The target was a 6-bladed beta-propeller from Flavobacteriales.

Target sequence: MKQIYNLAILAFIIAGCTSQDKDQTWQLSETIALEGVNPIGIAASDNGIWLSDGDHNRVVLIDDNGKTLKVIDSLDRPMHIATEGNEIIIPQYGNDEVIRFRESAKTVITTKDSLDAPAGVDVRGNEIAIADFYNNKIHYSSNGTDWMTFGKEGKADGDFYYPTDVQITENEIWVADAYNNRVQSFTKNGTHIRTVGVDQDLNAATGIFVTENEIFVTDFENNRIVVFDMAGRFKQEIKDGISKPTDVLVRENKLYVTNYKGSNLTAYTLKEALDVIPEEEHDHDDHEH

Starting minibinder sequence: MRKKLSPKEELREKLRKLARRVAHFLVNPPGSQPLVSEPYREALFAEAREVMAKLSPEAKELFREFLIESLERERKRAAER

The predicted pose of the binder on its target:
């Protein structure tokens, strides 16, 4: 009966893909409508998800259903944000300031060199990194008070055209080099390590998120997310539900994508990969690996 | 701390930043990037017109020079993309 056929197809797919840490792909699980928010940046907190809404000069905290729980307004085009504990760090493209919002207090983060439209920020413990969009450089501090910079305008390794996002990992600093259509990583001393995505025809690599296992890149103009392994090799393209994606977040086994034109969040979970059989043939793949 | 700029130096920096942003938006149409949005473009061009109306002839020429330089850089970037 039909049950035997279905079990054989599923078992064949699972068995054929056992050679690599489970054959899993990110698959759309949920679309979360937002209350008049054009999302750009995303960051997790214990009480929900923070989104920047640069078109309306605010950041908003939302619950799992997209309901607005809290608003920080009177900003000047907030972009790619970060959180640390109970703090939210907000780069303001319009007024060139990066602010730290902690409970009832707002402070300006003072860098050694001036900023010109900071577009991204990350915090890891006491470390702070800022993507300085029009200056084509990253500002970095290991302790929040002593600053260095790296990068300059250009296409060579270690150069930038309009960097938009930045992330601090244990040993590296990752940069969305948006107008060069690539992602780069650096030592904490600003020495280039790796360039990722140059062979994927990216167009405006605007947001990044790096886990221990994967690198996620928003390919804004191509309406997709591109996923790489830590060696920078292509793993997956995600298009389902994507509309002008600006940022990504991985939390609790879910991938969240901000869809700027869609005014929504889409959520994805890892599920076992299904073989796509060509339309004219609805049999399972006969090739074995 | 950063040094305090004289009023003339502050104006020069303001004009340079404004010219760079105007050039960016002239070369890159609205809706192509999140930073190039229609509302932000409208506000930027309104600011630019207001600033230009109040500049001395020398400051207008300085702004024009910054704008030409910025357009050249933006066109080069766009051609390389």
């Amino acid at each position: 009966m039909k049950q035997i056929y279905n079990l054989a197809i599923l078992a064949f797919i699972i068995a054929g893909c056992t050679s690599q840490d489970k054959d899993q792909t990110w698959q759309l699980s949920e679309t979360i409508a937002l209350e008049g928010v054009n999302p750009i940046g995303i960051a997790a907190s214990d009480n929900g998800i923070w989104l920047s809404d640069g078109d309306h000069n605010r950041v908003v905290l939302i619950d799992d259903n997209g309901k607005t729980l809290k608003v920080i307004d009177s900003l000047d085009r907030p972009m790619h944000i970060a959180t640390e504990g109970n703090e939210i760090i907000i780069p303001q493209y319009g007024n060139d300031e990066v602010i730290r919002f902690r409970e009832s207090a707002k402070t300006v983060i003072t860098t050694k060199d001036s900023l010109d439209a900071p577009a991204g920020v990350d915090v890891r413990g006491n470390e702070i990194a800022i993507a300085d969009f029009y200056n084509n450089k990253i500002h970095y501090s290991s302790n929040g008070t002593d600053w260095m910079t790296f990068g300059k305008e250009g296409k060579a390794d270690g150069d930038f055209y309009y960097p938009t996002d930045v992330q601090i990992t244990e040993n590296e600093i990752w940069v969305a080099d948006a107008y060069n259509n690539r992602v780069q990583s650096f030592t904490k001393n600003g020495t280039h390590i790796r360039t990722v995505g140059v062979d994927q025809d990216l167009n405006a690599a605007t947001g990044i998120f790096v886990t221990e296992n994967e690198i996620f890149v928003t390919d804004f103009e191509n309406n997709r997310i591109v996923v790489f392994d830590m060696a920078g090799r292509f793993k997956q393209e995600i298009k389902d539900g994507i509309s002008k994606p600006t940022d990504v977040l991985v939390r609790e086994n879910k991938l969240y994508v901000t869809n700027y034109k869609g005014s929504n969040l889409t959520a994805y979970t890892l599920k076992e990969a299904l073989d796509v059989i060509p339309e004219e043939e609805h049999d399972h793949d006969d090739h074995e690996h | 701390m950063r040094k305090k700029l004289s009023p003339k130096e502050e104006l020069r920096e303001k004009l340079r930043k404004l010219a760079r942003r105007v050039a960016h938006f002239l070369v890159n149409p609205p809706g192509s990037q999140p930073l190039v949005s229609e509302p932000y473009r409208e506000a930027l061009f309104a600011e630019a017109r207001e600033v230009m109306a109040k500049l001395s002839p020398e400051a207008k020429e300085l702004f024009r020079e910054f704008l030409i330089e910025s357009l050249e850089r933006e066109r080069k970037r766009a051609a390389e993309r």

All structures and binding outcomes here were predicted from modeled interfaces rather than measured.

The first candidate combined Arg2Lys, in a binder loop, with Arg73Lys and Glu74Lys in helix 3. In the starting design, the initial baseline, these residues respectively touched the target's Ser114, formed a salt bridge with its Glu153 and hydrogen-bonded to its Tyr162. Set against that baseline, the candidate's predicted binding was far inferior. No reliable bound arrangement emerged, and no single replacement could be blamed.

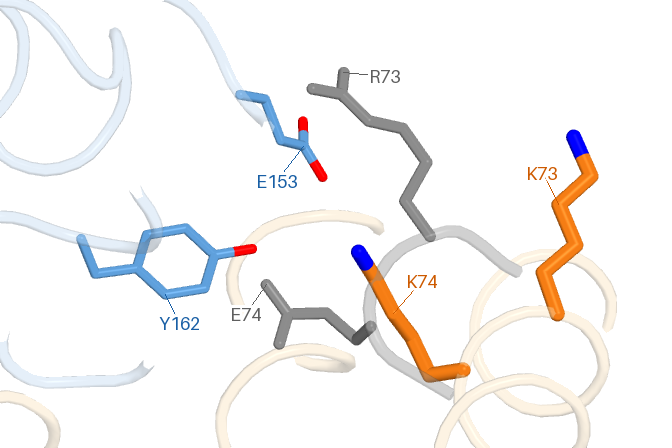
Arg73Lys and Glu74Lys near target Glu153 and Tyr162, with old side chains gray, new ones orange and target residues blue. In every panel, a dashed line is a polar contact in that particular model; only those that persist from model to model count as bonds in the text.

Arg21Gly removed a helix 1 side chain that formed salt bridges with the target's Asp96 and Asp116, hydrogen-bonded to its Tyr93 backbone and rested against its Tyr134. So edited, the binder was predicted to bind much less strongly. It could not be placed with confidence, suggesting that arginine anchored it to this acidic patch.

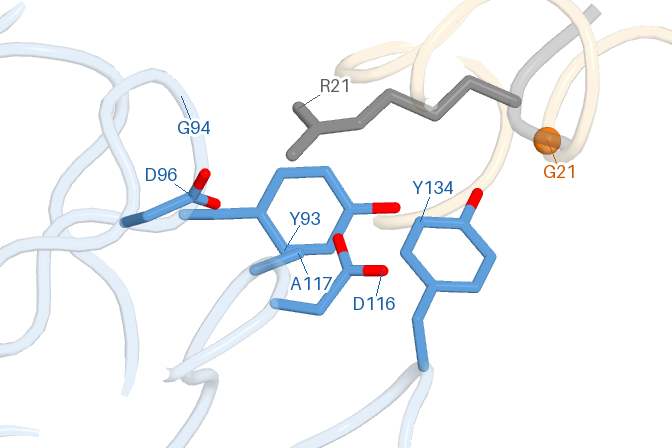
Arg21Gly near target Tyr93, Asp96, Asp116 and Tyr134.

Arg21Lys altered the same arginine, alongside Gly31Tyr at a loop position that grazed the target's Phe220. In the model, the pair rendered the binder far less sticky. Its placement was uncertain. Lysine kept the charge but perhaps lacked arginine's reach and multiple hydrogen bonds, though the bulkier loop could also have been responsible.

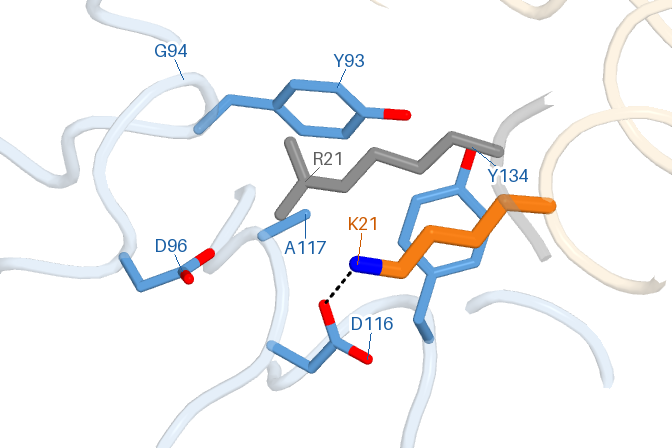
Arg21Lys near target Asp96, Asp116 and Tyr134.

Asn28Tyr changed a loop residue at the edge of the target's Tyr179, while Glu74Arg reversed the charge beside its Tyr162. Together they amounted to a predicted loss for binding. The binder sat differently: Tyr28 found no lasting partner, while Arg74 bonded to the target's Glu153 and Tyr162. The new salt bridge apparently did not compensate for the other changes.

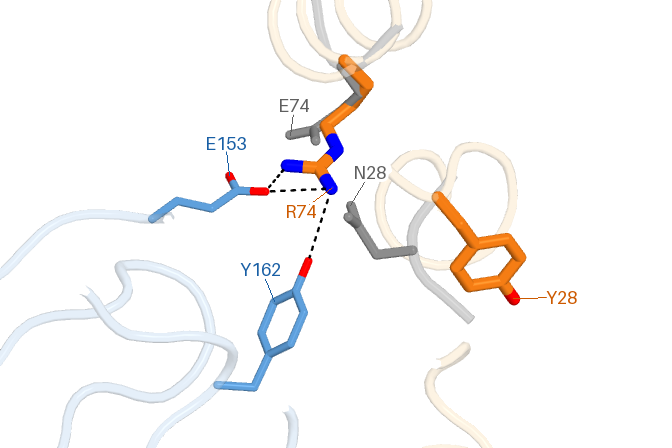
Asn28Tyr and Glu74Arg with target Glu153 and Tyr162, the old binder overlaid on the new pose.

Arg77Ile replaced a helix 3 residue that paired with the target's Glu153, lay against its Tyr161 and Tyr162, and hydrogen-bonded to the latter. Compared with the baseline, its computed binding was far superior, and it became the new baseline. Ile77 nestled against target Tyr161, Tyr162 and Tyr179, while the binder's Arg20 took over the bonds to Glu153 and Tyr162. A compact nonpolar side chain probably suited those aromatic rings better.

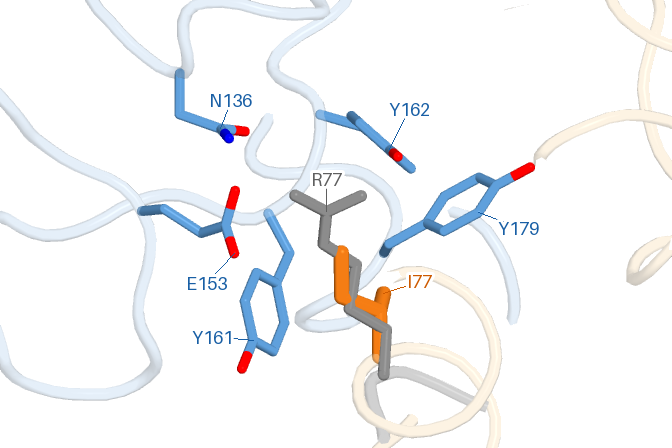
Arg77Ile near target Glu153, Tyr161, Tyr162 and Tyr179.

Arg20Glu and Arg21Glu reversed the helix 1 charges facing the target's Glu153, Asp96 and Asp116, and Val36Glu changed a loop residue skimming its Tyr179. With these replacements, the binder was expected to bind much more weakly. No credible complex formed, plausibly because the added acids repelled the target's own.

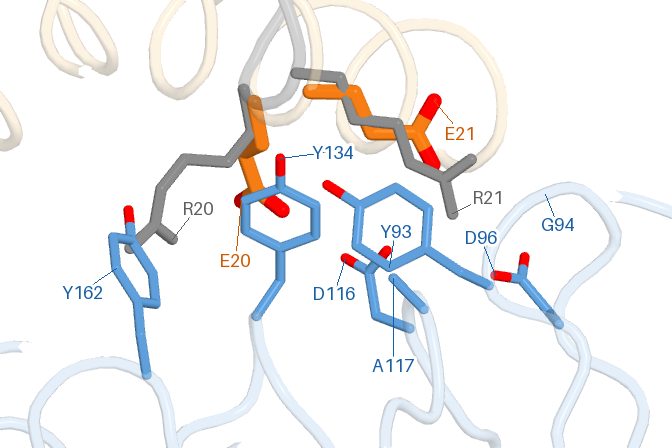
Arg20Glu and Arg21Glu, overlaid on the earlier pose, near target Asp96, Asp116 and Tyr134.

Arg21Tyr put an aromatic ring where the binder had bridged the target's Asp96 and Asp116. This made the modeled binder less sticky. Tyr21 hydrogen-bonded to target Asp116 and still leaned on Tyr134, but both salt bridges vanished, as did some contacts from the binder's Lys17 and His24. A neutral ring seemed only a partial substitute for arginine.

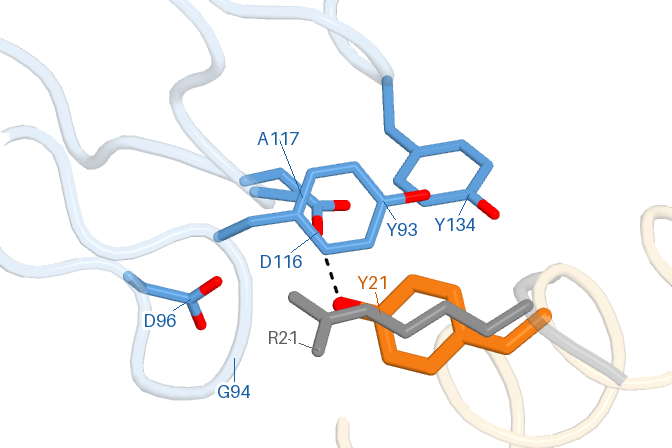
Arg21Tyr near target Asp96, Asp116 and Tyr134.

The next candidate joined Arg21Tyr to Glu74Tyr, beside the target's Tyr162, and Arg81Val, at the binder's tail, which touched target Tyr179, Asn181 and Asn203. The prediction was a heavy loss for binding. There was no dependable pose to inspect, but the drop exceeded that of Arg21Tyr alone, implicating one or both additions.

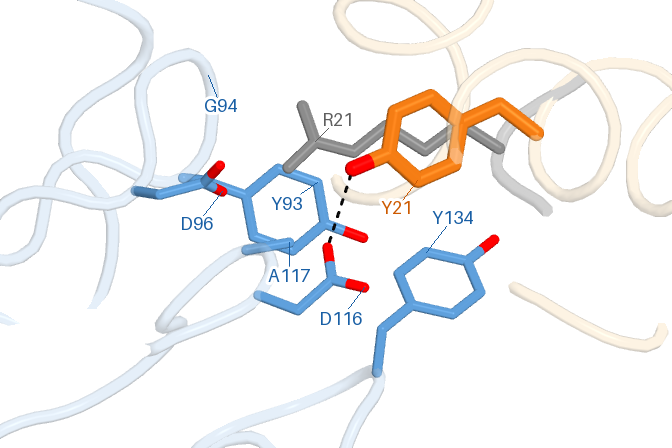
Arg21Tyr, one of this candidate's replacements, near target Asp96, Asp116 and Tyr134.

Arg2His, Lys17Ser and Arg20His came together. Arg2 had touched the target's Asp113 and Ser114, while Lys17 and Arg20, on helix 1, formed salt bridges with its Asp96 and Glu153, respectively. Against the baseline, predicted binding proved far inferior. His2 retained contact with target Asp113, and Ser17 and His20 both hydrogen-bonded to target Asp116. Those bonds were probably poor compensation for the lost charge pairing.

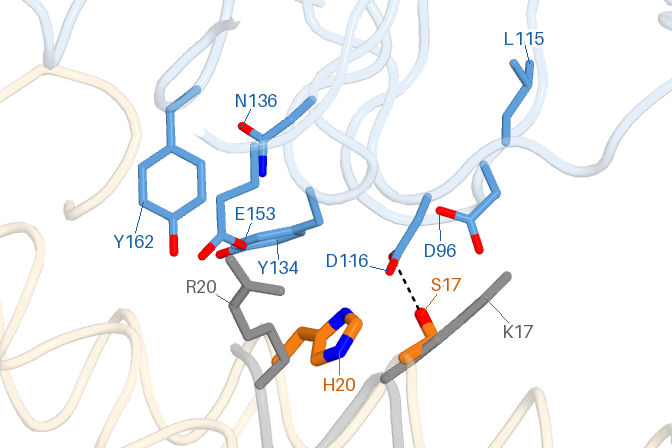
Lys17Ser and Arg20His near target Asp96, Asp116, Tyr134 and Glu153.

Arg20Tyr and Glu74Lys changed two partners of the target's Tyr162, while Glu80Leu changed a helix 3 residue bonded to its Lys155 and Tyr161. Edited this way, the binder was predicted to hold on far less strongly. Disrupted polar bonds were a possible cause, but without a trustworthy pose the contacts could not settle it.

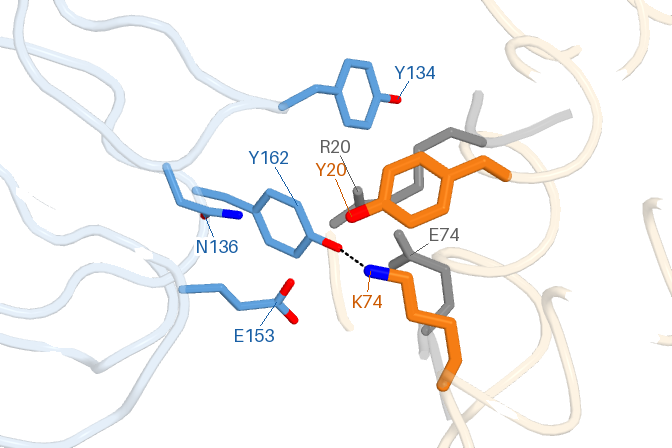
Arg20Tyr and Glu74Lys near target Tyr134, Glu153 and Tyr162.

Glu74Asp shortened the helix 3 acid that lay against and hydrogen-bonded to the target's Tyr162. It left the modeled binder about as sticky as before, and the baseline stayed unchanged. Asp74 kept the hydrogen bond but not the packing, suggesting that the extra length mattered little.

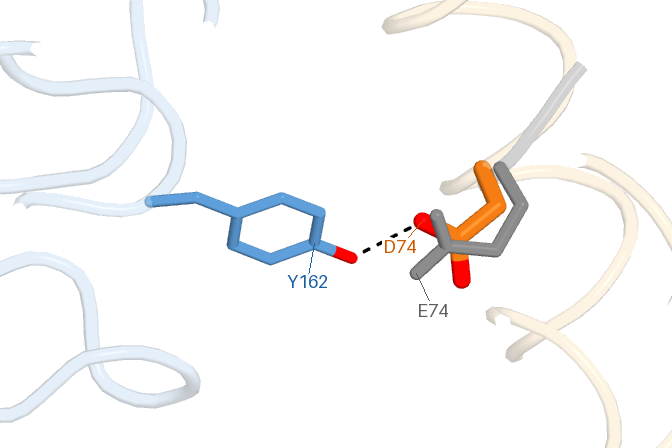
Glu74Asp beside target Tyr162.

His24Leu replaced a helix 1 residue that sat among the target's Phe133, Tyr134 and Tyr179 and hydrogen-bonded to both tyrosines. This counted as a predicted loss for binding. Leu24 kept only the packing against Phe133 and Tyr134, and the binder's Arg20 let go of target Glu153 and Tyr162. This aromatic site appeared to reward a ring that could also form hydrogen bonds.

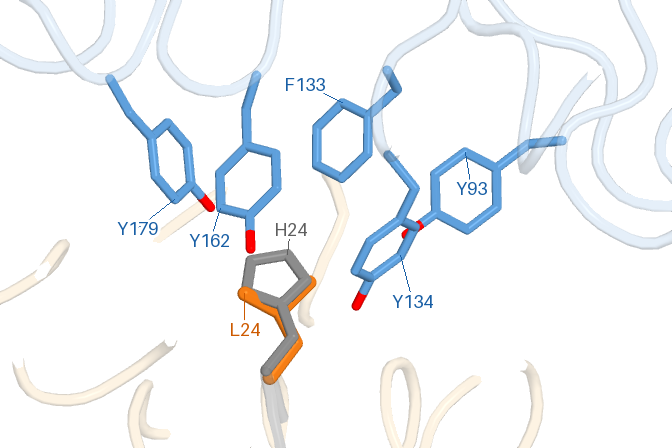
His24Leu among target Phe133, Tyr134 and Tyr179.

Leu35Phe and Val36Leu enlarged neighboring loop residues. Leu35 had rested on the target's Met79, Tyr93 and Phe133, while Val36 only brushed its Tyr179. Set against the baseline, the pair showed superior predicted binding and was carried forward. Phe35 contacted target Tyr93, Phe133, Thr164 and Tyr179, Leu36 remained peripheral, and the binder's Gln33 gained a hydrogen bond to target Glu221. The ring may have filled the site better, although neither replacement was tested alone.

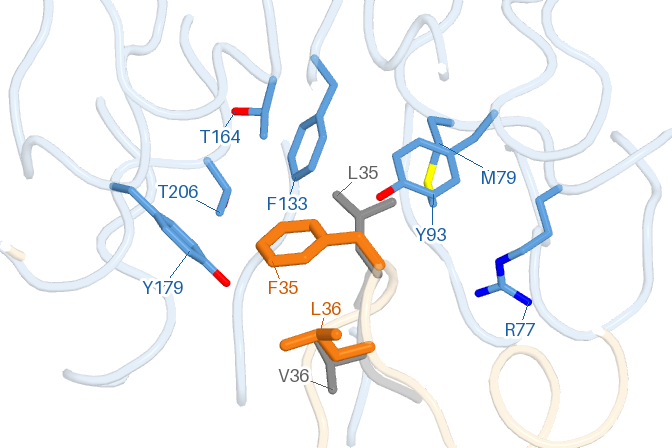
Leu35Phe and Val36Leu near target Tyr93, Phe133, Thr164 and Tyr179.

Arg20Gln, Gln33Thr and Glu47Arg followed. Arg20 had engaged the target's Tyr134, Glu153 and Tyr162, and the loop's Gln33 its Phe220 and Glu221; Glu47, in helix 2, had no regular partner. With all three, the binder was expected to bind more strongly, and this became the baseline. Gln20 lost the salt bridge but still touched target Tyr134 and bonded to Tyr162. Thr33 hydrogen-bonded to target Tyr179, and Arg47 just reached target Gly94. The new loop bond may have helped, as may one from the binder's Arg73 to the target's Tyr134 backbone, but credit could not be divided.

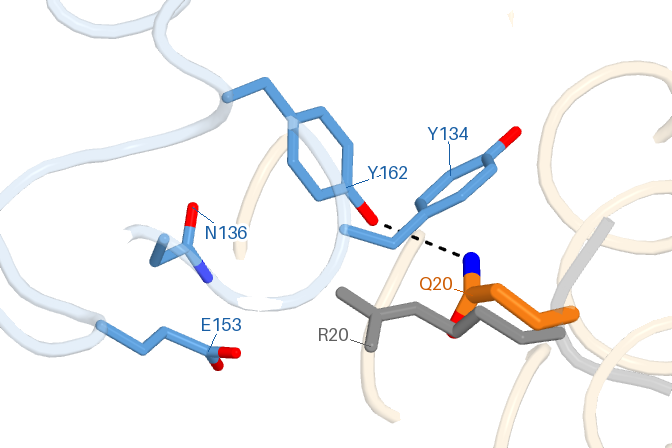
Arg20Gln near target Tyr134, Glu153 and Tyr162.

Arg16Tyr replaced a helix 1 residue paired with the target's Asp116, and Ile77Tyr enlarged the side chain against its Tyr161, Tyr162 and Tyr179. In the model, they rendered the binder less sticky. Tyr16 made no persistent contact, while Tyr77 hydrogen-bonded to target Asn136 and Glu153 but lost Tyr179. Either the missing salt bridge or the added bulk could have been the cause.

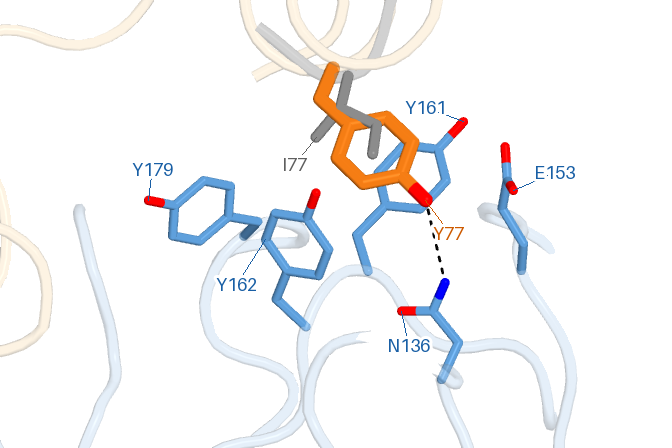
Ile77Tyr near target Asn136, Glu153, Tyr161 and Tyr162.

Ile77Arg restored the starting residue against the same three target tyrosines. The computed result was a loss for binding. The binder's Arg77 hydrogen-bonded to target Tyr162 but missed Tyr179, and its Arg73 lost the bond to the target's Tyr134 backbone. Nonpolar packing again seemed worth more here than an added hydrogen bond.

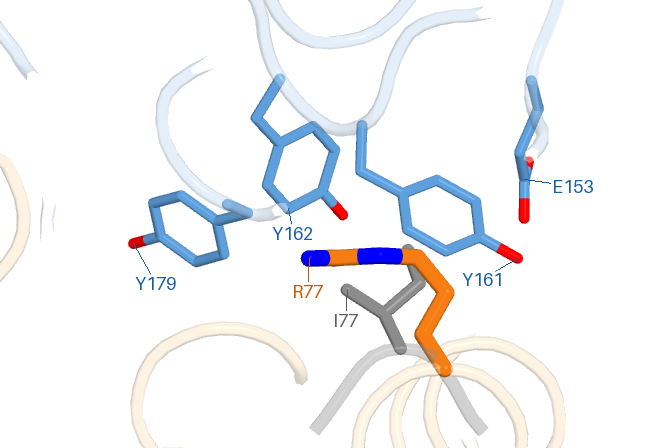
Ile77Arg near target Tyr161, Tyr162 and Tyr179.

Gln20Phe and Arg21Gly changed adjacent helix 1 residues, the first hydrogen-bonded to the target's Tyr162 and the second paired with its Asp96 and Asp116. Beside the baseline, this candidate's predicted binding was inferior. Phe20 lay against target Tyr134 and Tyr162, while Gly21 scarcely reached Tyr134. The missing salt bridges were the likeliest cause, given the earlier result for Arg21Gly alone.

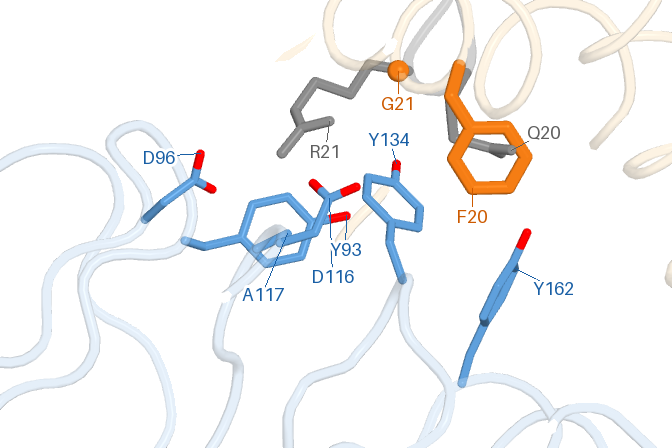
Gln20Phe and Arg21Gly near target Asp96, Asp116, Tyr134 and Tyr162.

The best design overall carried Arg20Gln, Gln33Thr, Leu35Phe, Val36Leu, Glu47Arg and Arg77Ile. Its interface was modeled with confidence, and it was predicted to bind far better than the start.

Final sequence: MRKKLSPKEELREKLRKLAQRVAHFLVNPPGSTPFLSEPYREALFARAREVMAKLSPEAKELFREFLIESLERERKIAAER

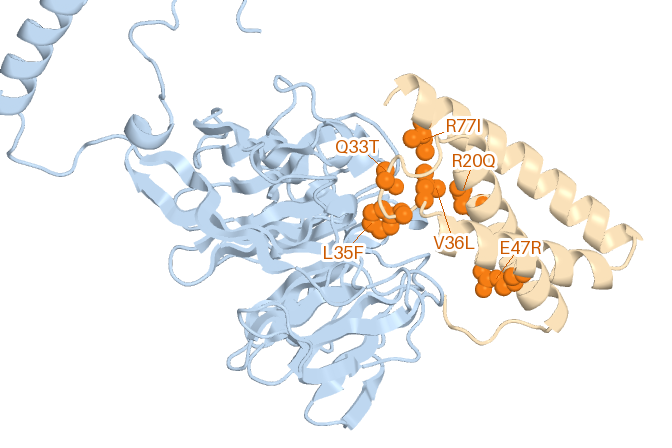
The final complex, with the target pale blue, the binder pale orange and side chains that differ from the start as orange spheres.

On binder helix 1, the predictions favored arginine at position 21, with Arg16 and Lys17 alongside, facing the target's Asp96 and Asp116. They also favored histidine at 24, which both packed and hydrogen-bonded among target Phe133, Tyr134 and Tyr179. On helix 3, they preferred compact, nonpolar isoleucine at 77 against target Tyr161, Tyr162 and Tyr179, and accepted either acid at 74. An aromatic ring at binder position 35 and neutral hydrogen-bonding side chains at 20 and 33 were favored too, though only as parts of combinations.

The predictions argued against replacing the binder's Arg21, putting leucine at 24 or returning to arginine at 77. Less directly, they disfavored acids facing the target's acidic patch and positive charge at binder position 74. A new hydrogen bond or salt bridge was no guarantee of better predicted binding when other contacts were given up with it.